# A nanobody at the surface of NIF3

Our target is NGG1p interacting factor NIF3, from the Cyanobacteriota/Melainabacteria group: MTKQRNYKLVVFVPQSHLELVRIALCKAGAGQIGKKYDNCTFMSPGIGTFQPLKGVKPFLGRQGKIERVGEARLETIVPANKIKKIIAAMKKVHPYEEAAYDVYKLENY

Our starting binder is a nanobody of 116 residues: QVQLQESGGGLVQAGGSLRLSCVASGRTENLYSYVWFRQAPGKERKFVAAIAGDVTVYAESVKGRFTISRDNAKNTVHLQMNSLKPEDTAVYYCHSLDSKLRRDYWGKGTQVTVSS

Structure prediction before any mutation:
Amino acid sequence: MTKQRNYKLVVFVPQSHLELVRIALCKAGAGQIGKKYDNCTFMSPGIGTFQPLKGVKPFLGRQGKIERVGEARLETIVPANKIKKIIAAMKKVHPYEEAAYDVYKLENY
Amino acid sequence: QVQLQESGGGLVQAGGSLRLSCVASGRTENLYSYVWFRQAPGKERKFVAAIAGDVTVYAESVKGRFTISRDNAKNTVHLQMNSLKPEDTAVYYCHSLDSKLRRDYWGKGTQVTVSS
């Protein structure tokens, strides 16, 4: 059996860089469904929050203040053997110094 | 603060070329990426091209015709636009984001008009 294990990669990205990150992910091999469909992603708009802690500089606003930022939740399917390459490609183009992303293991059914 | 200023727009015949420039001034040390957008009248602002580090990315509609490049010594990004078409007519905006402050900066735009 040679069924490929897949992950769901979720990246949080400001709207201004959504297309840049989407294209970079797909060039690195994300978003392929079988050998029939390419560039398969899903995007939903949202509001991210974060609060810089003591010693974090520079940061928007005042230290300890919760910040709100418009962003997109970008998600796509990723083969397990390409996950490291795809995360590296995402980080190269993501506008934030600390990119927010999650990787979920998917079941094969 | 960061200020972005576009230049190089104008009127050109279809098939012609233009070179847009975006000069960044102010506190530019954390500007890692630059994005060009364009907006036709009555339409939404759309992605055109971006440069982040040594990576360049293009919208499918401009791939092969447009080239983005940067001159770090001058804090300038260029968009070389070749084989221009009437559908490229729009106001072109330069955008960057401070990677640490997470703050957006937009230029005021430069008009590109491509006649038949």

Numbering runs sequentially along each chain and follows no antibody scheme. Nothing here is measured in a lab: structures and outcomes alike are computed predictions.

## The site

Let's look at the target first. Its helices contribute Glu19, Leu20, Ile23, Lys92 and Val93. Its loops supply Ser16, His17, Phe59 and the stretch from Pro95 to Glu98, while Pro14 and Phe50 lie in strands.

The binder's CDR2 rests on the helical residues, CDR1 meets target His17 and Lys92, and CDR3 runs along the loop around target Tyr96. Each trial mutates the current lead, the best design so far, which at first is our starting sequence.

## CDR3 and the loop around target Tyr96

We begin with p.Arg102Leu. This CDR3 arginine lies against the target's Phe50 and Tyr96. Benchmarked against the current lead, the variant ranks far lower for predicted binding. The leucine touches target Pro45 instead, and binder Leu101 loses target Phe59, although framework Phe47 picks up target Ile23. The long arginine side chain may be what holds this part of CDR3 in place, and it stays.

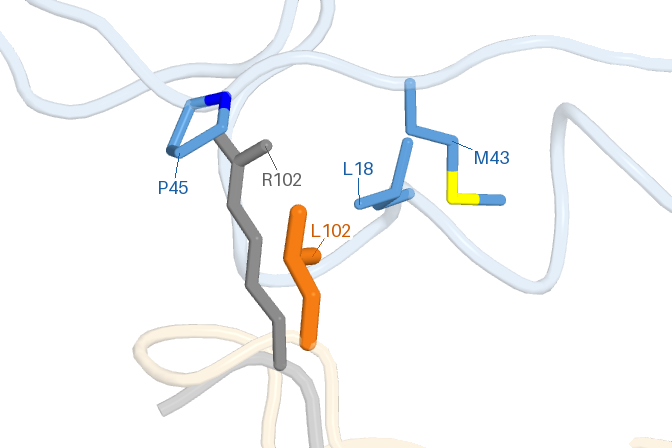
Here is p.Arg102Leu with the old binder laid onto the new pose, the old side chain in gray, the new in orange, and target Leu18, Met43 and Pro45 in blue. These views use one predicted model apiece and draw its polar contacts as dashes; the text goes by what most predictions agree on, which may be fewer bonds.

Next comes p.Ser99Glu/p.Asp104Phe, both in CDR3. Ser99 touches target Tyr96 and shares a backbone hydrogen bond with target Glu97, while Asp104 just grazes target Ser16. Under these mutations, the interface is predicted to become weaker. Glu99 keeps the Tyr96 contact but loses the bond. Phe104 meets target Pro14, and binder His95 gains a hydrogen bond to Ser16. Perhaps the lost bond outweighs these gains, but we cannot separate the mutations. Neither is kept.

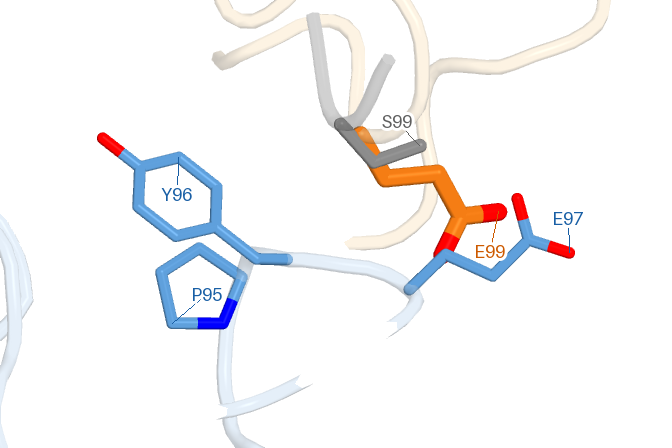
We see p.Ser99Glu beside target Pro95, Tyr96 and Glu97.

Now take p.Leu97His. This CDR3 leucine nestles among target Pro14, His17, Pro95 and Tyr96. In comparison to the current lead, the variant shows a loss of predicted affinity. Histidine retains only Pro95 and Tyr96, though binder Phe47 adds target Leu20 and Ile23. A flat, polar ring probably fills this hollow less well than an aliphatic side chain, and we leave it behind.

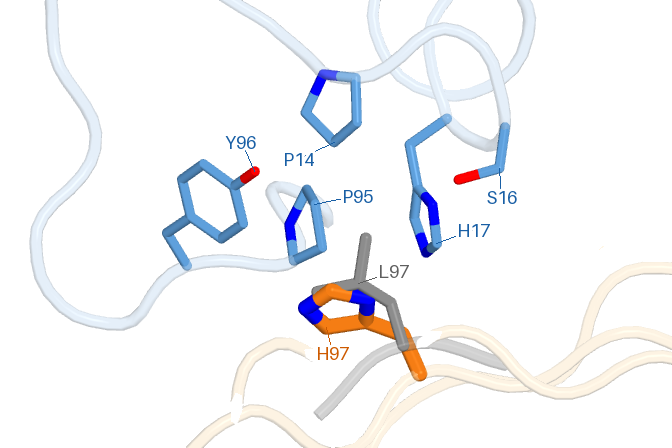
This view places p.Leu97His among target Pro14, Ser16, His17, Pro95 and Tyr96.

With p.Arg102Asn, a short polar residue replaces the arginine on target Phe50 and Tyr96. As long as it is included, the binder is expected to underperform the current lead. Asparagine touches target Leu60 and Tyr96 and hydrogen-bonds to the latter, but misses Phe50. Binder Lys100 and Leu101 also stop packing against target Glu97 and Phe59, respectively. The new bond apparently cannot make up for a looser loop, so the lead stands.

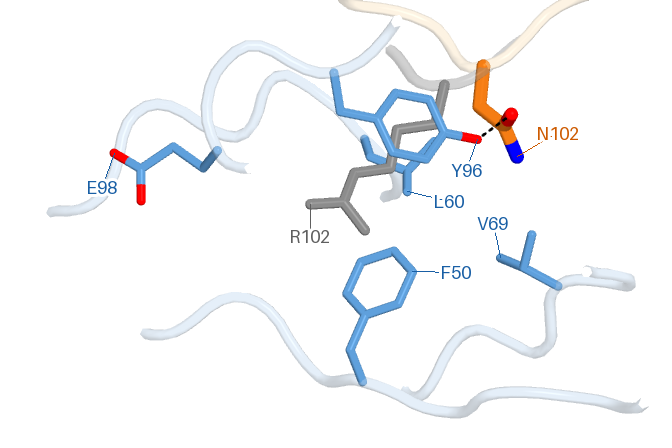
Target Phe50, Leu60, Val69, Tyr96 and Glu98 surround p.Arg102Asn.

## CDR2 at target Val93, and along CDR3

Consider p.Ala52Leu/p.Arg102Tyr. Ala52, in CDR2, sits against target Val93, and Arg102 has its aromatic partners, Phe50 and Tyr96. The predicted change in binding is a large decrease. The variant cannot be placed reliably on the target, so we have no contacts to read. Crowding at position 52 is plausible, but losing the arginine could be enough. Both mutations are dropped.

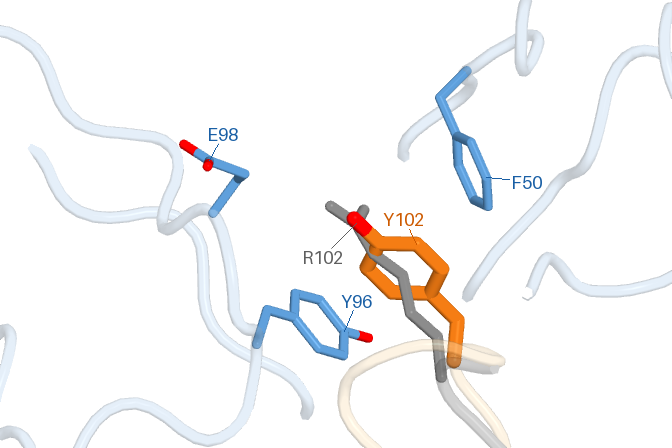
The variant is laid onto the earlier pose to show p.Arg102Tyr near target Phe50, Tyr96 and Glu98.

In p.Ala52Trp/p.Lys100Tyr, that alanine changes along with a CDR3 lysine that packs against target Glu97 and forms a salt bridge with it. Here's the takeaway: predicted binding deteriorates sharply. Again, no trustworthy arrangement emerges. Tryptophan may be too large beside Val93, and tyrosine gives up the positive charge, but either could be responsible. The lead is unchanged.

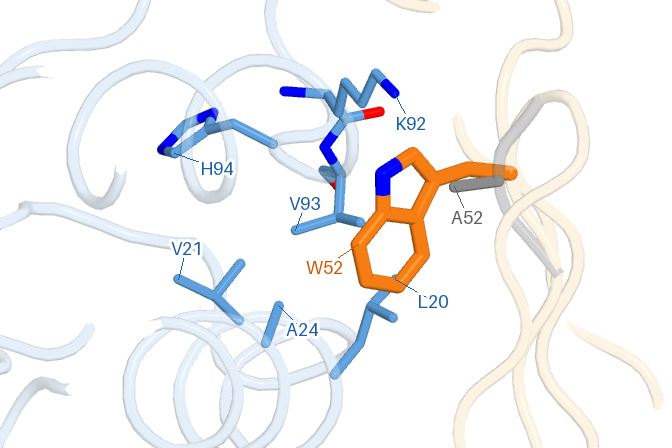
Laid onto the earlier pose, p.Ala52Trp appears with target Leu20, Ala24, Lys92 and Val93.

What about p.Ser99Gly? Recall that this serine touches target Tyr96 and bonds through its backbone to Glu97. Benchmarked against the current lead, the variant ranks about equally for predicted binding. Glycine gives up the packing but preserves the hydrogen bond, which suggests that the backbone matters most here. We stay with serine.

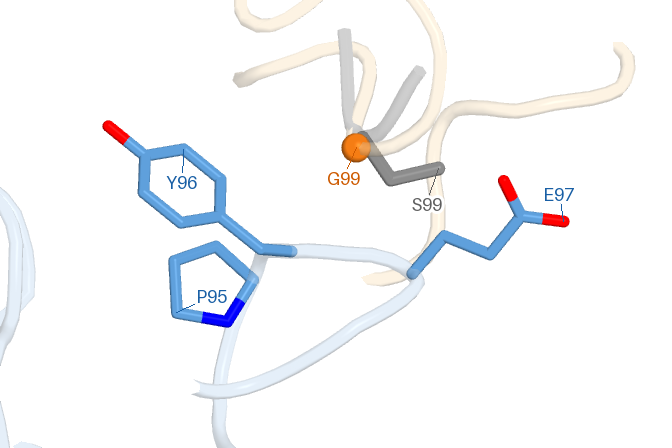
Here p.Ser99Gly lies alongside target Pro95, Tyr96 and Glu97.

Then we have p.Arg102Ile/p.Asp104Glu, changing the arginine on target Phe50 and Tyr96 and the aspartate that skims Ser16. Under this pair, the modelled interface becomes much weaker. Isoleucine still meets both rings and glutamate still skims Ser16, but binder Leu101 loses target Phe59. The contacts hardly explain so large a drop; arginine's charge or reach may matter too. The pair is set aside.

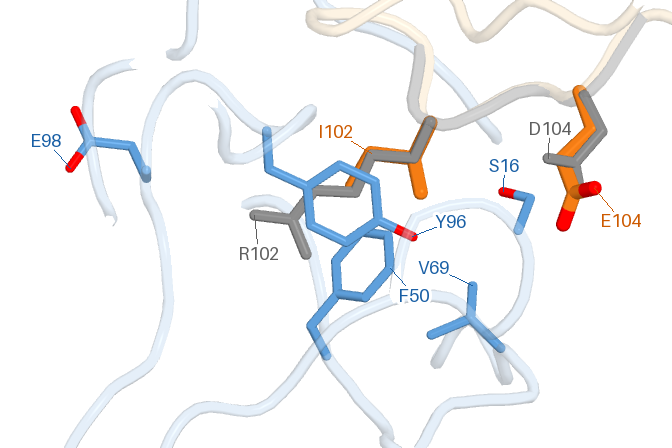
The pair p.Arg102Ile/p.Asp104Glu is drawn with target Ser16, Phe50, Val69, Tyr96 and Glu98.

The trial p.Ser99Glu/p.Arg102Leu replaces both the serine beside target Tyr96 and Glu97 and the arginine on Phe50 and Tyr96. In comparison to the current lead, this binder shows a large loss of computed affinity. Its position on the target is too uncertain to interpret. The leucine alone already brings a large predicted loss, so we learn little about the glutamate, and we keep neither.

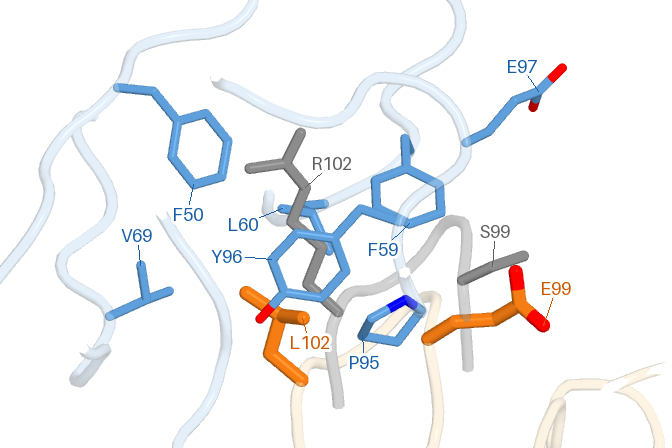
We see p.Ser99Glu/p.Arg102Leu with target residues including Phe50, Phe59, Tyr96 and Glu97.

## Around target Ser16, His17 and Lys92

Now p.Asp104Gln changes only the CDR3 aspartate that lightly brushes target Ser16. As long as it is included, the binder is expected to outbind the current lead. Glutamine makes only glancing contact with target Pro14 and Ser16, while binder His95 gains a hydrogen bond to Ser16. That bond also appears with p.Ser99Glu/p.Asp104Phe, so it guarantees nothing, but it may help here, as may shedding a negative charge. This variant becomes the current lead.

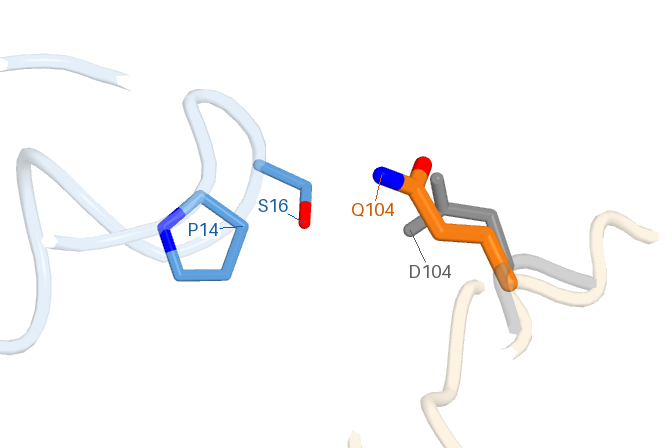
Target Pro14 and Ser16 are shown next to p.Asp104Gln.

On that background comes p.Val35Glu/p.Ser99Tyr. Val35, in CDR1, leans on target His17, and Ser99 holds its backbone bond to target Glu97. The computed change in binding is a steep decrease, with no dependable pose to inspect. Burying a charge at position 35 could be costly, as could a bulky ring at 99. Neither goes forward.

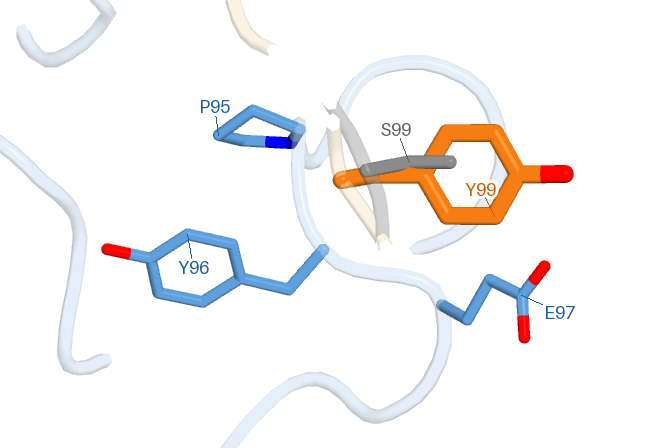
With the variant laid onto the earlier pose, p.Ser99Tyr sits by target Pro95, Tyr96 and Glu97.

Next is p.Gly53Asn/p.Leu97Ile. Gly53, in CDR2, has no consistent partner, while Leu97 sits among target Pro14, His17, Pro95 and Tyr96. Here's the takeaway: predicted binding improves. Asn53 packs against target Lys92 and hydrogen-bonds to its backbone, as binder Tyr32 loses its own bond there. Ile97 keeps all of leucine's partners, and binder Ser99 gains packing against target Glu97. The benefit could come from the new CDR2 contact, the reshaped aliphatic side chain, or both. The two mutations join Gln104 in the current lead.

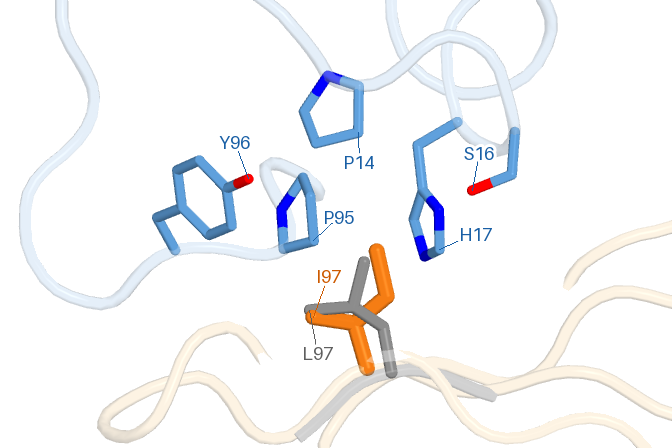
This view shows p.Leu97Ile among target Pro14, Ser16, His17, Pro95 and Tyr96.

## The edge at target Glu97, and CDR1

Back in CDR3, we have p.Asp98Leu/p.Lys100Phe. Asp98 scarcely reaches target Pro95, and Lys100 rests against target Glu97. Benchmarked against the current lead, the variant ranks far lower for predicted binding. Leu98 finds no lasting contact, while Phe100 spreads across target Lys57, Phe59 and Glu97. Those contacts do not explain the loss, though the loop may need polar residues here to hold its shape. The pair is discarded.

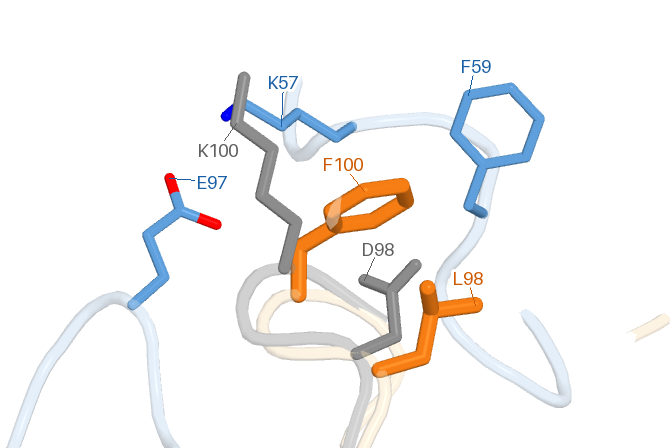
Here p.Asp98Leu/p.Lys100Phe appears with target Lys57, Phe59 and Glu97.

With p.Lys100Arg, only that lysine against target Glu97 changes. Under this mutation, the modelled interface becomes neither appreciably stronger nor weaker. Arginine keeps the contact and forms a salt bridge with Glu97, while binder Asn53 stops packing against target Lys92. Either long, positive side chain seems acceptable, and lysine stays.

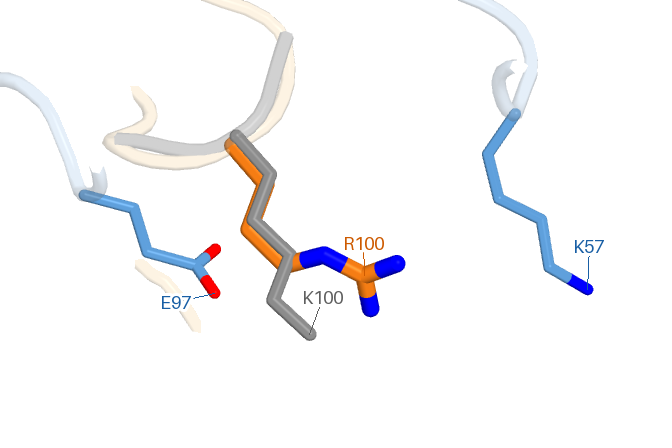
Target Lys57 and Glu97 accompany p.Lys100Arg.

Over in CDR1, p.Ser33Tyr replaces a serine that hydrogen-bonds to target His17. In comparison to the current lead, this binder shows a large loss of predicted affinity. No convincing bound structure emerges. Most likely the tyrosine ring cannot fit where serine makes its short-range bond, so serine remains.

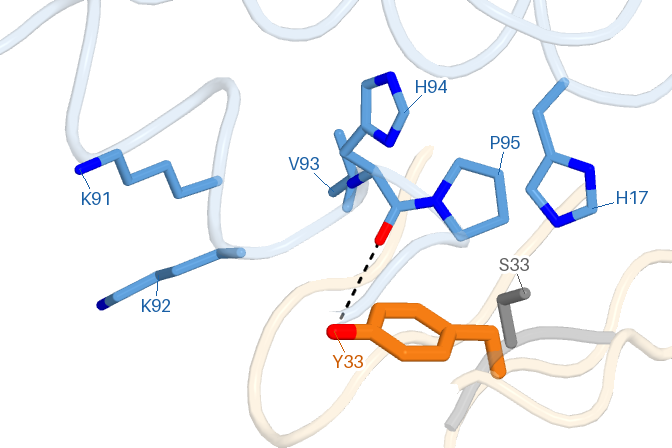
Laid onto the earlier pose, p.Ser33Tyr is shown with target His17 and Lys91 through Pro95.

Next door, p.Tyr32His changes a CDR1 tyrosine that now has no stable contact with the target. With it included, the binder is expected to track the current lead closely. Histidine finds no steady partner either, and binder Asn53 loses its packing against target Lys92. Position 32 appears to contribute little in this background, and the mutation is not adopted.

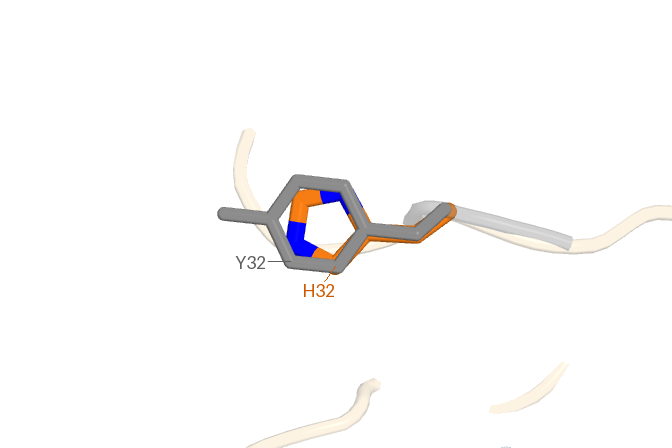
This is p.Tyr32His, with no target residue close enough to draw.

## The whole interface

The best design overall carries p.Gly53Asn/p.Leu97Ile/p.Asp104Gln. It is predicted to bind better than the start, and its interface is modelled with confidence.

Here is its sequence: QVQLQESGGGLVQAGGSLRLSCVASGRTENLYSYVWFRQAPGKERKFVAAIANDVTVYAESVKGRFTISRDNAKNTVHLQMNSLKPEDTAVYYCHSIDSKLRRQYWGKGTQVTVSS

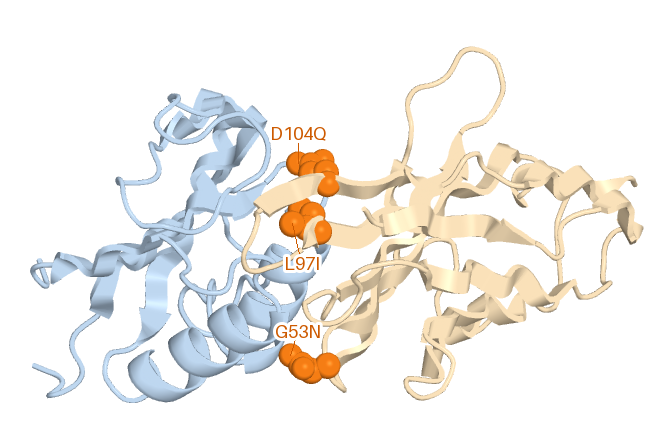
The whole final complex has the target in pale blue, the binder in pale orange, and the side chains that differ from the start as orange spheres.

So what does this target want? In CDR3, the predictions favor arginine at 102, lying on target Phe50 and Tyr96 and, in the final model, hydrogen-bonding to the backbone of Glu98. Beside it, binder Leu101 covers target Pro58 and Phe59. They favor leucine or isoleucine at 97, a small residue at 99 that preserves the backbone bond to target Glu97, lysine or arginine at 100, and neutral glutamine over aspartate at 104.

Elsewhere, the favored design sets Ser33 and Val35 against target His17, and Ala52 against target Val93. Its Asn53 bonds to the backbone of target Lys92, though that mutation is never tested apart from Ile97. Untested binder positions complete the modelled interface: Asp54 forms a salt bridge with Lys92, small nonpolar Ala50, Val55 and Val57 cover the helices, Phe47 meets target Glu19, and Phe37 and His95 meet target Ser16.

The predictions argue against replacing Arg102, and against histidine at 97 or tyrosine at 33. Bulk at 52 or 99, a charge at 35, and hydrophobic residues at 98 and 100 also look risky, although that evidence comes only from paired mutations.